# Notebook: a small helical binder against prefoldin subunit alpha

## The site

An arginine marks one end of this site. It sits on a target helix close to a phenylalanine and a tyrosine, so a binder meets positive charge right beside aromatic surface. The target is prefoldin subunit alpha from Nitrososphaerota, part of a chaperone that captures unfolded proteins. Everything below, structures and outcomes alike, is a model's prediction, not a laboratory measurement.

Target sequence: MPLLEVWAMATREQLARAVAELQIIEQIVNEFQLRIATLDAALREHENAISIIEEMKRSGGGMEVLIPIGGGNFVHGTITSTEKMEVSVGAGVVVTKSLEEGHQIILKRKDELVRVKEAYLQRLQEHLNRAAELRRLLESARTE

Starting binder sequence: SKKELLIEAMKGVLKLFTPEQREEFEELMKKNPDADEKEFEKIFKKFLAKLFEEFDKEAAKILQ

This is the structural model for those sequences.
């Protein structure tokens, strides 16, 4: 085989591997993005809970709140007690805690979710960087 | 071949993962030397799902 044809075959193989690698990385990126979206939804729920608990501490109760009743619908309610709250501990089980104890538990859970999300974001960025390298390689082959 | 191309591509991707995960992929390929393209795609999908298993367990502990 002439040297030019051997060089062209090797380049074609390198480009084919880059395309295949990029396809795999795009799958992995999608999986990270789905998980980050789930963590973001959970973080918003924890932030909302923390906001309500902080208002309960400031006001001592009587504040107007929206109570979710399903299907994205709400009714108006009033917080009548601020001494205790029910904290989820998994498997549909709740435990009565003082408002301050519950506040600290939820703050800790939020901080843990932030750390997990940051780890996922770091891994996502590594894959996005590799994908960008592969796209640059493929784009340069197209212009030649 | 298509299968060989995908194996090499996966090895490239796994450089972003742990040495243990890379070794696990290598062992899977050794155990399935005669897998056709359809069998390989099944093995490949299972392996990709496993890469996220530890992340999923960690998140599940917090979200309960």
């Amino acid at each position: 085989m002439p040297l030019l044809e051997v060089w062209a075959m090797a380049t074609r193989e390198q480009l084919a591997r880059a395309v295949a690698e990029l396809q795999i990385i795009e799958q992995i990126v999608n999986e990270f993005q789905l998980r980050i979206a789930t963590l973001d939804a959970a973080l918003r729920e924890h932030e909302n809970a923390i906001s309500i608990i902080e208002e309960m501490k400031r006001s001592g109760g009587g504040m107007e709140v929206l109570i979710p009743i399903g299907g994205g619908n709400f009714v108006h309610g009033t917080i009548t007690s601020t001494e205790k709250m029910e904290v989820s501990v998994g498997a549909g089980v709740v435990v009565t805690k003082s408002l301050e104890e519950g506040h600290q538990i939820i703050l800790k859970r939020k901080d843990e979710l932030v750390r997990v999300k940051e780890a996922y974001l770091q891994r996502l960025q590594e894959h996005l960087n590799r994908a960008a390298e592969l796209r640059r390689l493929l784009e340069s082959a197209r212009t030649e | 071949s298509k299968k060989e191309l995908l194996i090499e591509a996966m090895k490239g991707v796994l450089k972003l993962f742990t040495p243990e995960q890379r070794e696990e992929f290598e062992e899977l390929m050794k155990k399935n030397p005669d897998a056709d393209e359809k069998e390989f795609e099944k093995i490949f999908k299972k392996f990709l799902a496993k890469l996220f298993e530890e992340f999923d367990k960690e998140a599940a502990k917090i979200l309960q």

The arginine is Arg35. In the starting model, the binder's Phe52 lies against the target's Ile28, Glu31, Phe32 and Arg35, while the binder's Asp56 forms a salt bridge with Arg35. Binder helix 1 runs beside the target's Arg17, Glu21 and Ile24. The loop after it approaches His127, and the end of binder helix 3 reaches Glu112 and Leu113. This starting design is the first current lead.

## Helix 1 and the Arg35 end

The first variant puts isoleucine in place of Leu5, phenylalanine in place of Met10, leucine in place of Val13 and leucine in place of Phe52. Under these swaps, the predicted affinity of this binder moves sharply downward, and the lead stays. On helix 1, residue 5 loses the target's Ala20 but keeps Ala16 and Arg17, residue 10 loses Ile24, and residue 13 keeps its contacts with Glu21, Ile24 and Ile25. On helix 3, Leu52 still reaches Glu31, Phe32 and Arg35 but not Ile28. The smaller, non-aromatic side chain at 52 may contribute, though the swaps came together.

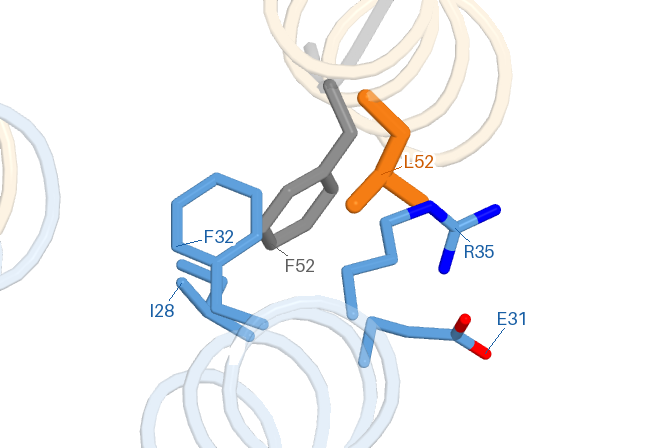
Leucine in place of Phe52, with the old side chain gray, the new one orange, and the target's Ile28, Glu31, Phe32 and Arg35 blue. Each close-up shows one of several predicted models, with close polar atoms joined by dashes; the text follows the consensus of the predictions, so the two can differ.

The next variant has methionine in place of Leu5, aspartate in place of Glu8, asparagine in place of Leu16 and threonine in place of Phe52. Placed in the current lead, these swaps are predicted to shift binding to the target unfavorably, so the lead stands. Met5 keeps its predecessor's contacts, and Asp8 settles on the target's Arg17, which Glu8 only grazed. Leu16, near the end of helix 1, had a backbone hydrogen bond to Arg123 and contacts with His127 and Arg130; Asn16 keeps only His127. Thr52 hydrogen-bonds to Arg35 but leaves Ile28, Glu31 and Phe32, probably because it is too small to cover them.

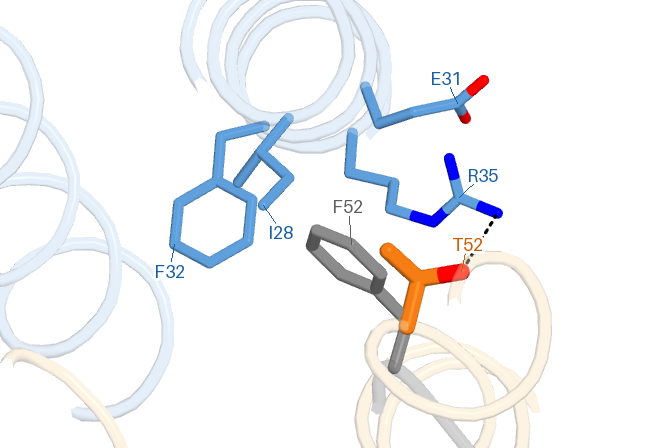
Threonine in place of Phe52, beside the target's Ile28, Glu31, Phe32 and Arg35.

## Helix 3, and the turn of helix 1 facing Glu21

Here lysine stands in place of Glu53 and glutamine in place of Ile62, both on helix 3. Under these swaps, predicted affinity for the target holds steady, and the lead is unchanged. Residue 53 has no lasting target contact before or after. Ile62 lay against the target's Arg109, Glu112 and Leu113; Gln62 rests on Val116 instead, while neighboring Leu63 picks up Glu112. A polar side chain may be acceptable at this edge of the interface.

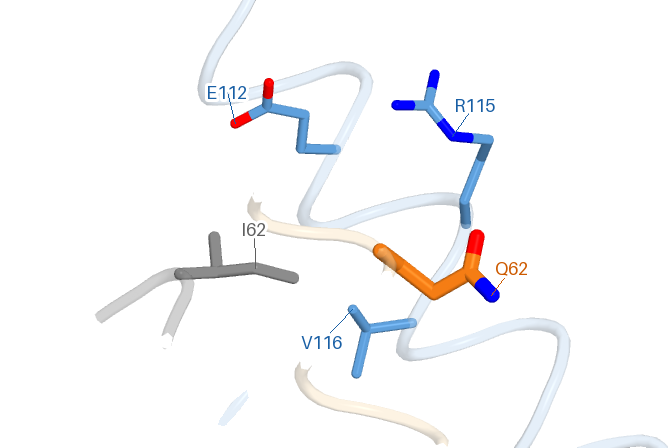
Glutamine in place of Ile62, with the old binder laid onto the new pose, near the target's Glu112, Arg115 and Val116.

Next come glutamate in place of Leu48 and methionine in place of Phe52. The swaps likely make the binder, relative to the current lead, neither tighter nor looser, and they are not carried forward. Leu48, midway along helix 3, covers the target's Ile28; Glu48 only skims Ile24 and Gln27. Met52 gives up Ile28 but holds Glu31, Phe32 and Arg35, the same contacts Leu52 kept in a much weaker variant. Contacts alone therefore don't separate the two, though methionine's longer, unbranched chain may suit the spot.

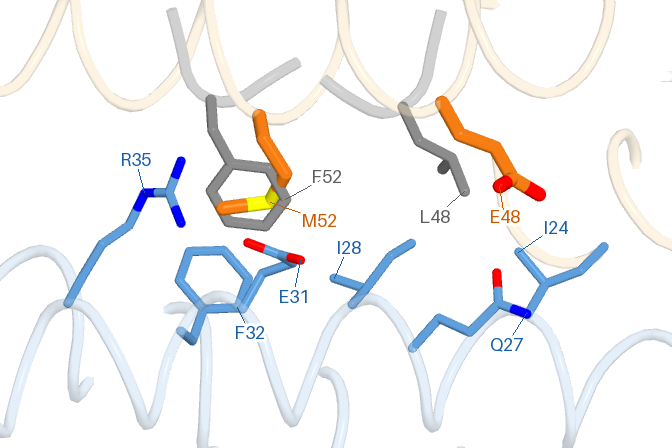
Methionine in place of Phe52 and glutamate in place of Leu48, near the target's Ile24, Gln27, Ile28, Glu31, Phe32 and Arg35.

Histidine now takes the place of Gly12 on helix 1, and tyrosine the place of Phe44 at the start of helix 3. This pair vs. the current lead: predicted equivalent, so the lead remains. Gly12 merely brushes the target's Glu21, whereas His12 rests on both Arg17 and Glu21. Tyr44 keeps Phe44's contact with Ile24 and adds a hydrogen bond to Gln27. The backbone hydrogen bond from the binder's Asp56 to Tyr120 disappears, which may offset these gains.

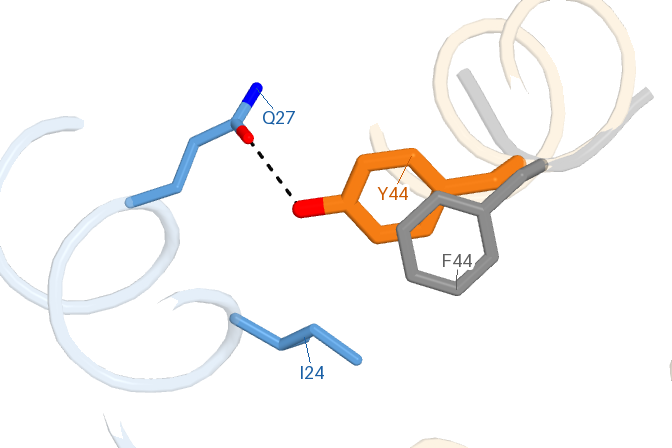
Tyrosine in place of Phe44, near the target's Ile24 and Gln27.

## Around Arg123 and His127

This variant carries methionine in place of Leu16 and isoleucine in place of Phe52. The swaps may render the binder, relative to the current lead, less potent at binding the target, and the lead is kept. Met16 retains the backbone hydrogen bond to the target's Arg123 and the contacts with His127 and Arg130, and adds Ile25. Ile52 keeps Glu31 and Arg35 but loses Ile28 and Phe32. Losing aromatic surface beside Phe32 is a plausible cost, though the pair was not separated.

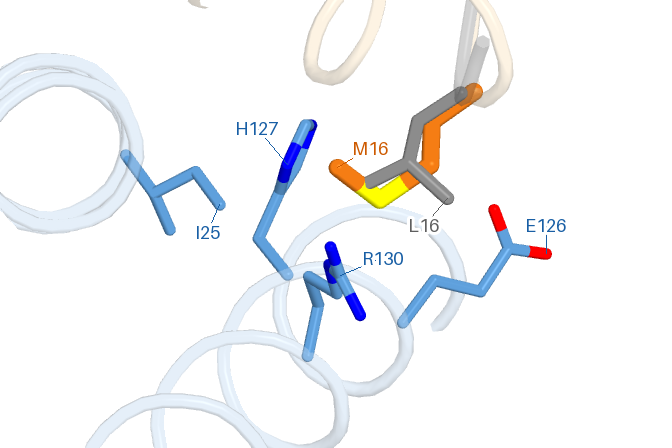
Methionine in place of Leu16, near the target's Ile25, Glu126, His127 and Arg130.

Valine in place of Met10, tyrosine in place of Gly12, valine in place of Leu16 and methionine in place of Phe17 make up the following variant. Under these swaps, the predicted affinity of this binder moves far downward; the lead stays put. Tyr12 gains a great deal, touching the target's Glu21, Ile25, Ile28 and His127 and hydrogen-bonding to His127. Elsewhere, Val10 loses Ile24, Val16 keeps His127 but not Arg123 or Arg130, and Met17, in the loop, holds neither Ile28 nor His127. The shorter valines may simply reach less of the target.

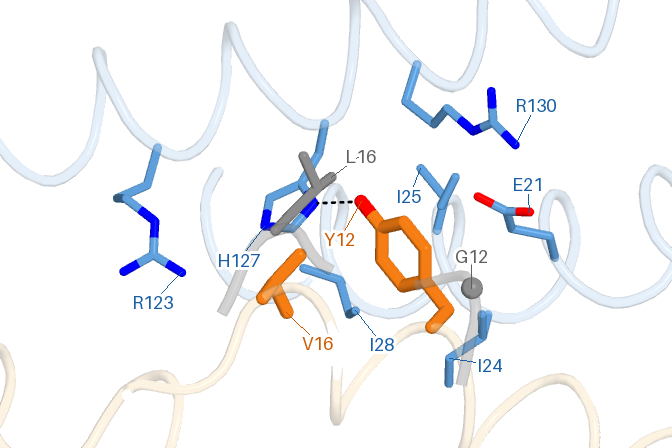
Valine in place of Leu16 and tyrosine in place of Gly12, near the target's Glu21, Ile24, Ile25, Ile28, Arg123, His127 and Arg130.

## The Tyr120 face and the binder's tail

Four swaps arrive together: isoleucine in place of Leu5, methionine in place of Phe44, glutamine in place of Phe55 and lysine in place of Ile62. Placed in the current lead, they are predicted to shift binding to the target favorably, and all four are carried forward. Ile5 drops the target's Ala20 but keeps Ala16 and Arg17, and Met44 still covers Ile24. Gln55, on helix 3, keeps Phe32 and Tyr120 while losing its backbone hydrogen bond to Tyr120. Lys62 exchanges Arg109, Glu112 and Leu113 for Val116, and Leu63 gains Glu112 and Val116. These contacts do not show which swap helps.

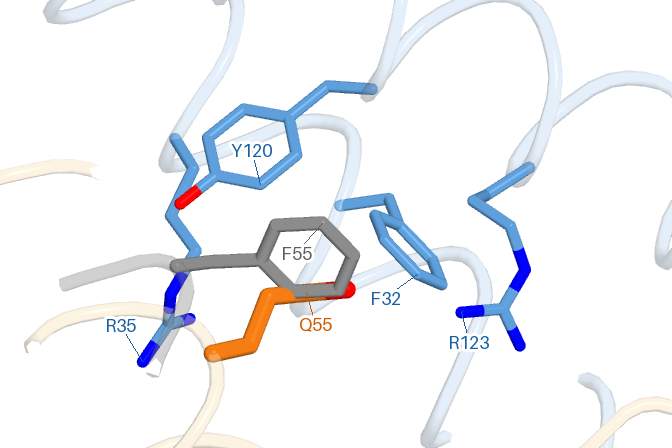
Glutamine in place of Phe55, near the target's Phe32, Arg35, Tyr120 and Arg123.

On this new lead, serine goes in place of Leu6 and phenylalanine in place of Leu63. Under these swaps, predicted affinity for the target goes down by a wide margin, and the lead holds. Leu6, on helix 1, just grazes the target's Ala20, and Ser6 just grazes Lys108. Leu63, near the tail, lay on Glu112, Leu113 and Val116; Phe63 lands on Gln23, Ile24 and Gln27 as the whole binder shifts. The larger ring may not fit the old position, but Ser6 could also be involved.

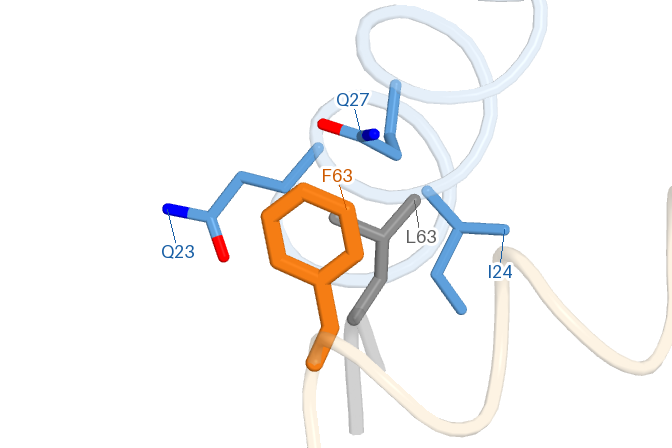
Phenylalanine in place of Leu63, with the old binder laid onto the new pose, near the target's Gln23, Ile24 and Gln27.

Leucine in place of Ala59 and arginine in place of Gln64 follow. The swaps likely make the binder, relative to the current lead, neither tighter nor looser, so it is not replaced. Ala59 skims the target's Val116 and Tyr120, while Leu59 touches Leu39. Gln64, in the tail, has no lasting contact; Arg64 reaches Val89 and Arg109, placing like charges close together. That repulsion may cancel what the added reach brings.

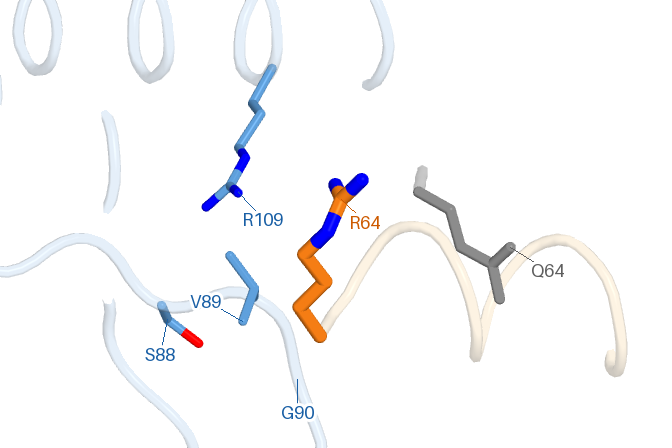
Arginine in place of Gln64, with the old binder laid onto the new pose, near the target's Ser88, Val89, Gly90 and Arg109.

## The Ile24 groove and its neighbors

This variant combines isoleucine in place of Val13, glycine in place of Asp56, lysine in place of Ala59 and arginine in place of Lys62. These swaps vs. the current lead: predicted much weaker, and the lead stays. Val13 had rested on the target's Glu21, Ile24 and Ile25, Asp56 had paired with Arg35, Ala59 had skimmed Val116 and Tyr120, and Lys62 had touched Val116. The model no longer settles on a placement, so there are no new contacts to compare. Losing the negative charge opposite Arg35 is a likely contributor.

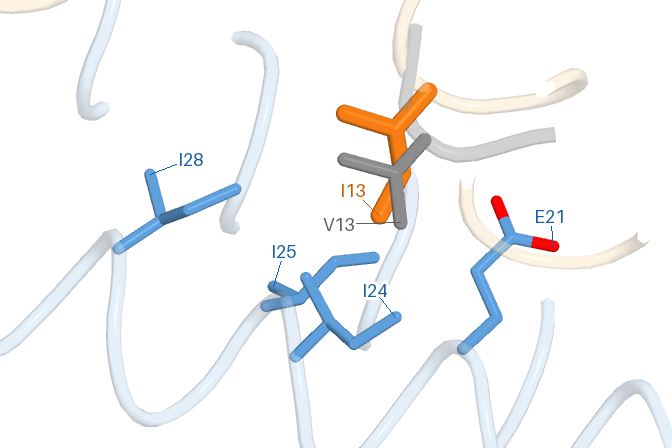
Isoleucine in place of Val13, near the target's Glu21, Ile24, Ile25 and Ile28.

Glutamine in place of Gly12 is paired with tyrosine in place of Leu63. The swaps may render the binder, relative to the current lead, equally potent at binding the target, and they are left behind. Gln12 rests on the target's Glu21, which Gly12 only brushed. Tyr63 holds Glu112 and Val116 but releases Leu113. The small gain and small loss may balance.

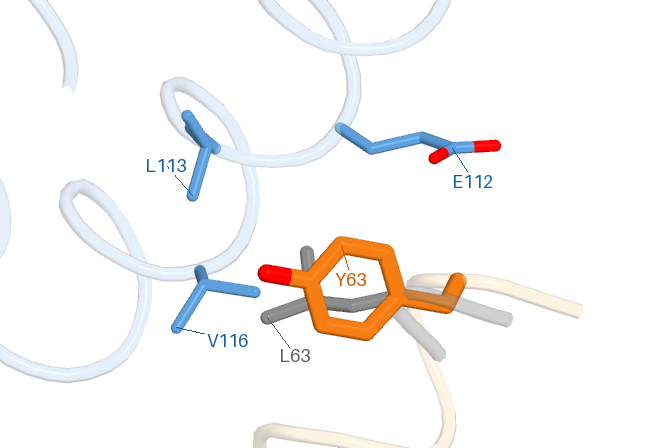
Tyrosine in place of Leu63, with the old binder laid onto the new pose, near the target's Glu112, Leu113 and Val116.

Isoleucine now stands in place of both Val13 and Phe17. Under these swaps, the predicted affinity of this binder moves steeply downward, leaving the lead in place. Val13 had covered Glu21, Ile24 and Ile25 on the target, and Phe17 had covered Ile28 and His127. Again the binding position is unresolved. Isoleucine lacks the aromatic ring that Phe17 sets against His127, a possible cause that this pairing cannot isolate.

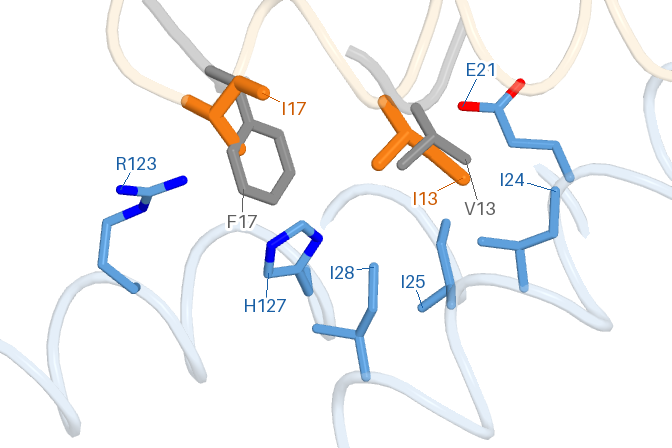
Isoleucine in place of Val13 and of Phe17, near the target's Glu21, Ile24, Ile25, Ile28, Arg123 and His127.

Next, threonine replaces Leu16 and glutamine replaces Phe17. Placed in the current lead, the swaps are predicted to shift binding to the target strongly and unfavorably; the lead survives. Leu16's backbone hydrogen bond to Arg123 and its contact with His127 give way to glancing touches on Arg123, Glu126 and His127. Gln17 gains a hydrogen bond to Arg123 but abandons Ile28 and His127. One polar bond probably doesn't repay the lost nonpolar cover.

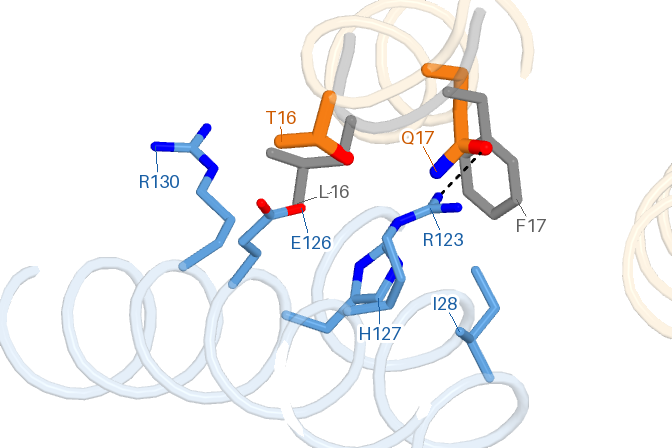
Threonine in place of Leu16 and glutamine in place of Phe17, near the target's Ile28, Arg123, Glu126, His127 and Arg130.

Asparagine in place of Leu6 is tried with arginine in place of Phe52. Under these swaps, predicted affinity for the target goes down heavily, and the lead is retained. Leu6 had little target contact to lose, but Phe52 had covered Ile28, Glu31, Phe32 and Arg35. No dependable placement emerges. Arginine at 52 would bring positive charge toward Arg35, a likely source of repulsion.

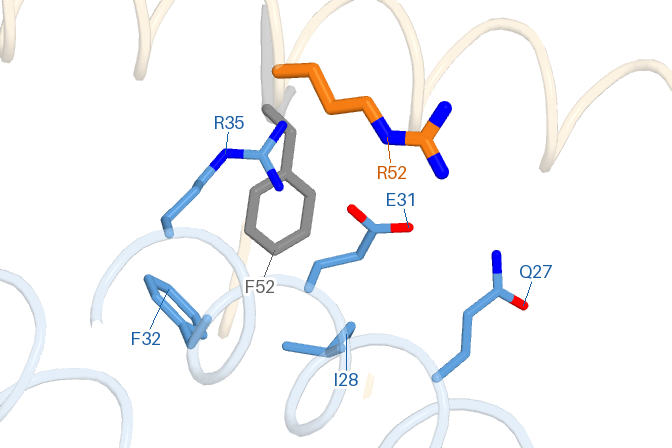
Arginine in place of Phe52, with the variant laid onto the earlier design's pose, near the target's Gln27, Ile28, Glu31, Phe32 and Arg35.

Tyrosine in place of Ala9 joins alanine in place of Val13, both on helix 1. The swaps likely make the binder, relative to the current lead, a much looser binder, and neither is kept. Ala9 sat on the target's Ala20 and Glu21, beside Val13's contacts with Glu21, Ile24 and Ile25. The new placement is too uncertain to read. Tyrosine may be too bulky where alanine sat close, while alanine at 13 offers less nonpolar surface.

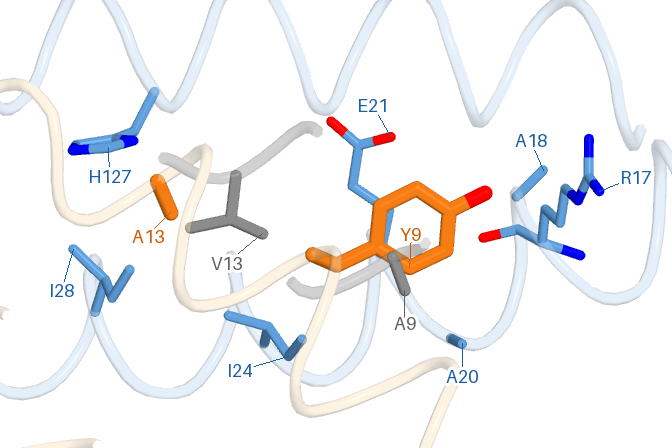
Tyrosine in place of Ala9 and alanine in place of Val13, near the target's Arg17, Ala18, Ala20, Glu21, Ile24, Ile28 and His127.

## From Tyr120 to Ile28

Serine in place of Gly12 comes with methionine in place of Gln55. The pair vs. the current lead: predicted stronger, and both swaps are carried forward. Ser12 rests on the target's Glu21, which Gly12 barely met. Met55 keeps the contacts with Phe32 and Tyr120, and Leu16 gains Glu126. Methionine's nonpolar chain may suit the aromatic pair better than glutamine, though Ser12 may share the effect.

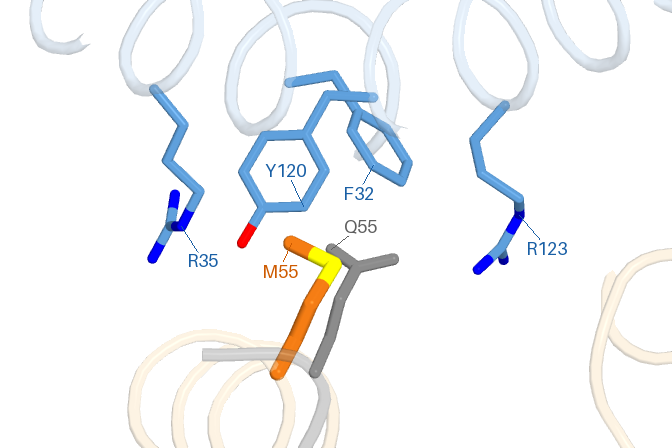
Methionine in place of Gln55, near the target's Phe32, Arg35, Tyr120 and Arg123.

On that lead, methionine replaces Phe17 and isoleucine replaces Leu48. The swaps may render the binder, relative to the current lead, less potent at binding the target, so the lead stands. Met17 drops His127 and only skims Ile28, while Ile48 keeps Ile28 and adds Gln27. Lys62 gains Glu112, but Leu16 loses Glu126. The weakened aromatic contact at 17 is the likelier cost, though not an isolated one.

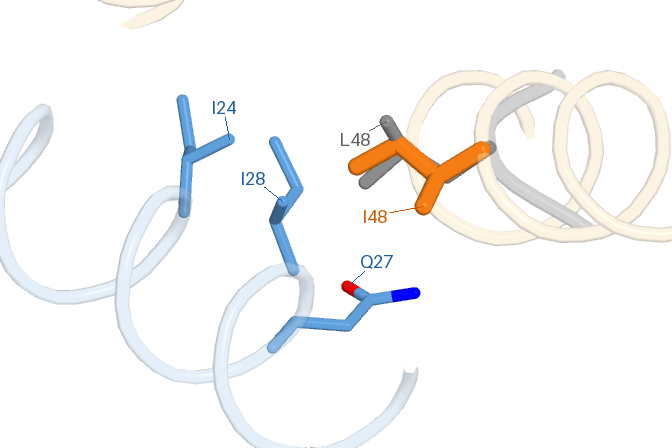
Isoleucine in place of Leu48, near the target's Ile24, Gln27 and Ile28.

## What this target wants from a binder

The overall best is the design carrying Ile5, Ser12, Met44, Met55 and Lys62, predicted to bind far more strongly than the starting design.

Final binder sequence: SKKEILIEAMKSVLKLFTPEQREEFEELMKKNPDADEKEFEKIMKKFLAKLFEEMDKEAAKKLQ

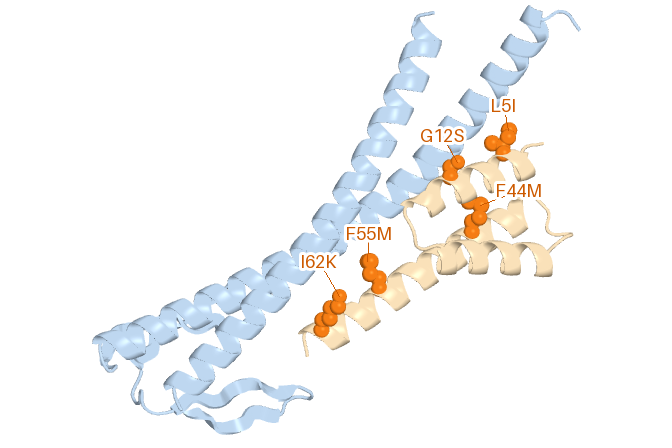
The whole final complex, with the target pale blue, the binder pale orange, and side chains that differ from the start shown as orange spheres.

The predictions favor a nonpolar core with charge at its edge. Phe52 covers Ile28 and Phe32 beside Arg35; methionine appears tolerable there, while leucine, isoleucine and threonine came with weaker predictions and arginine with a lost placement. Keeping Asp56 opposite Arg35 is the cautious choice. Phe17 suits Ile28 and His127, and every replacement tried there accompanied a decline. The same holds for Val13 against Glu21 and Ile24, and for Leu16 beside Arg123 and His127, always with other swaps present.

Methionine at 44 and 55 fits the nonpolar surface at Ile24 and the Phe32–Tyr120 pair. Position 12 accepts small or polar side chains facing Glu21. Position 62, at the edge, accepts glutamine or lysine, and Leu63 is best left alone or changed cautiously. The predictions advise against bulk at Ala9, added positive charge near Arg35, and trading nonpolar cover around His127 for a single polar bond. Because nearly all these swaps were tested in groups, each lesson is a lead to test singly, not a settled rule.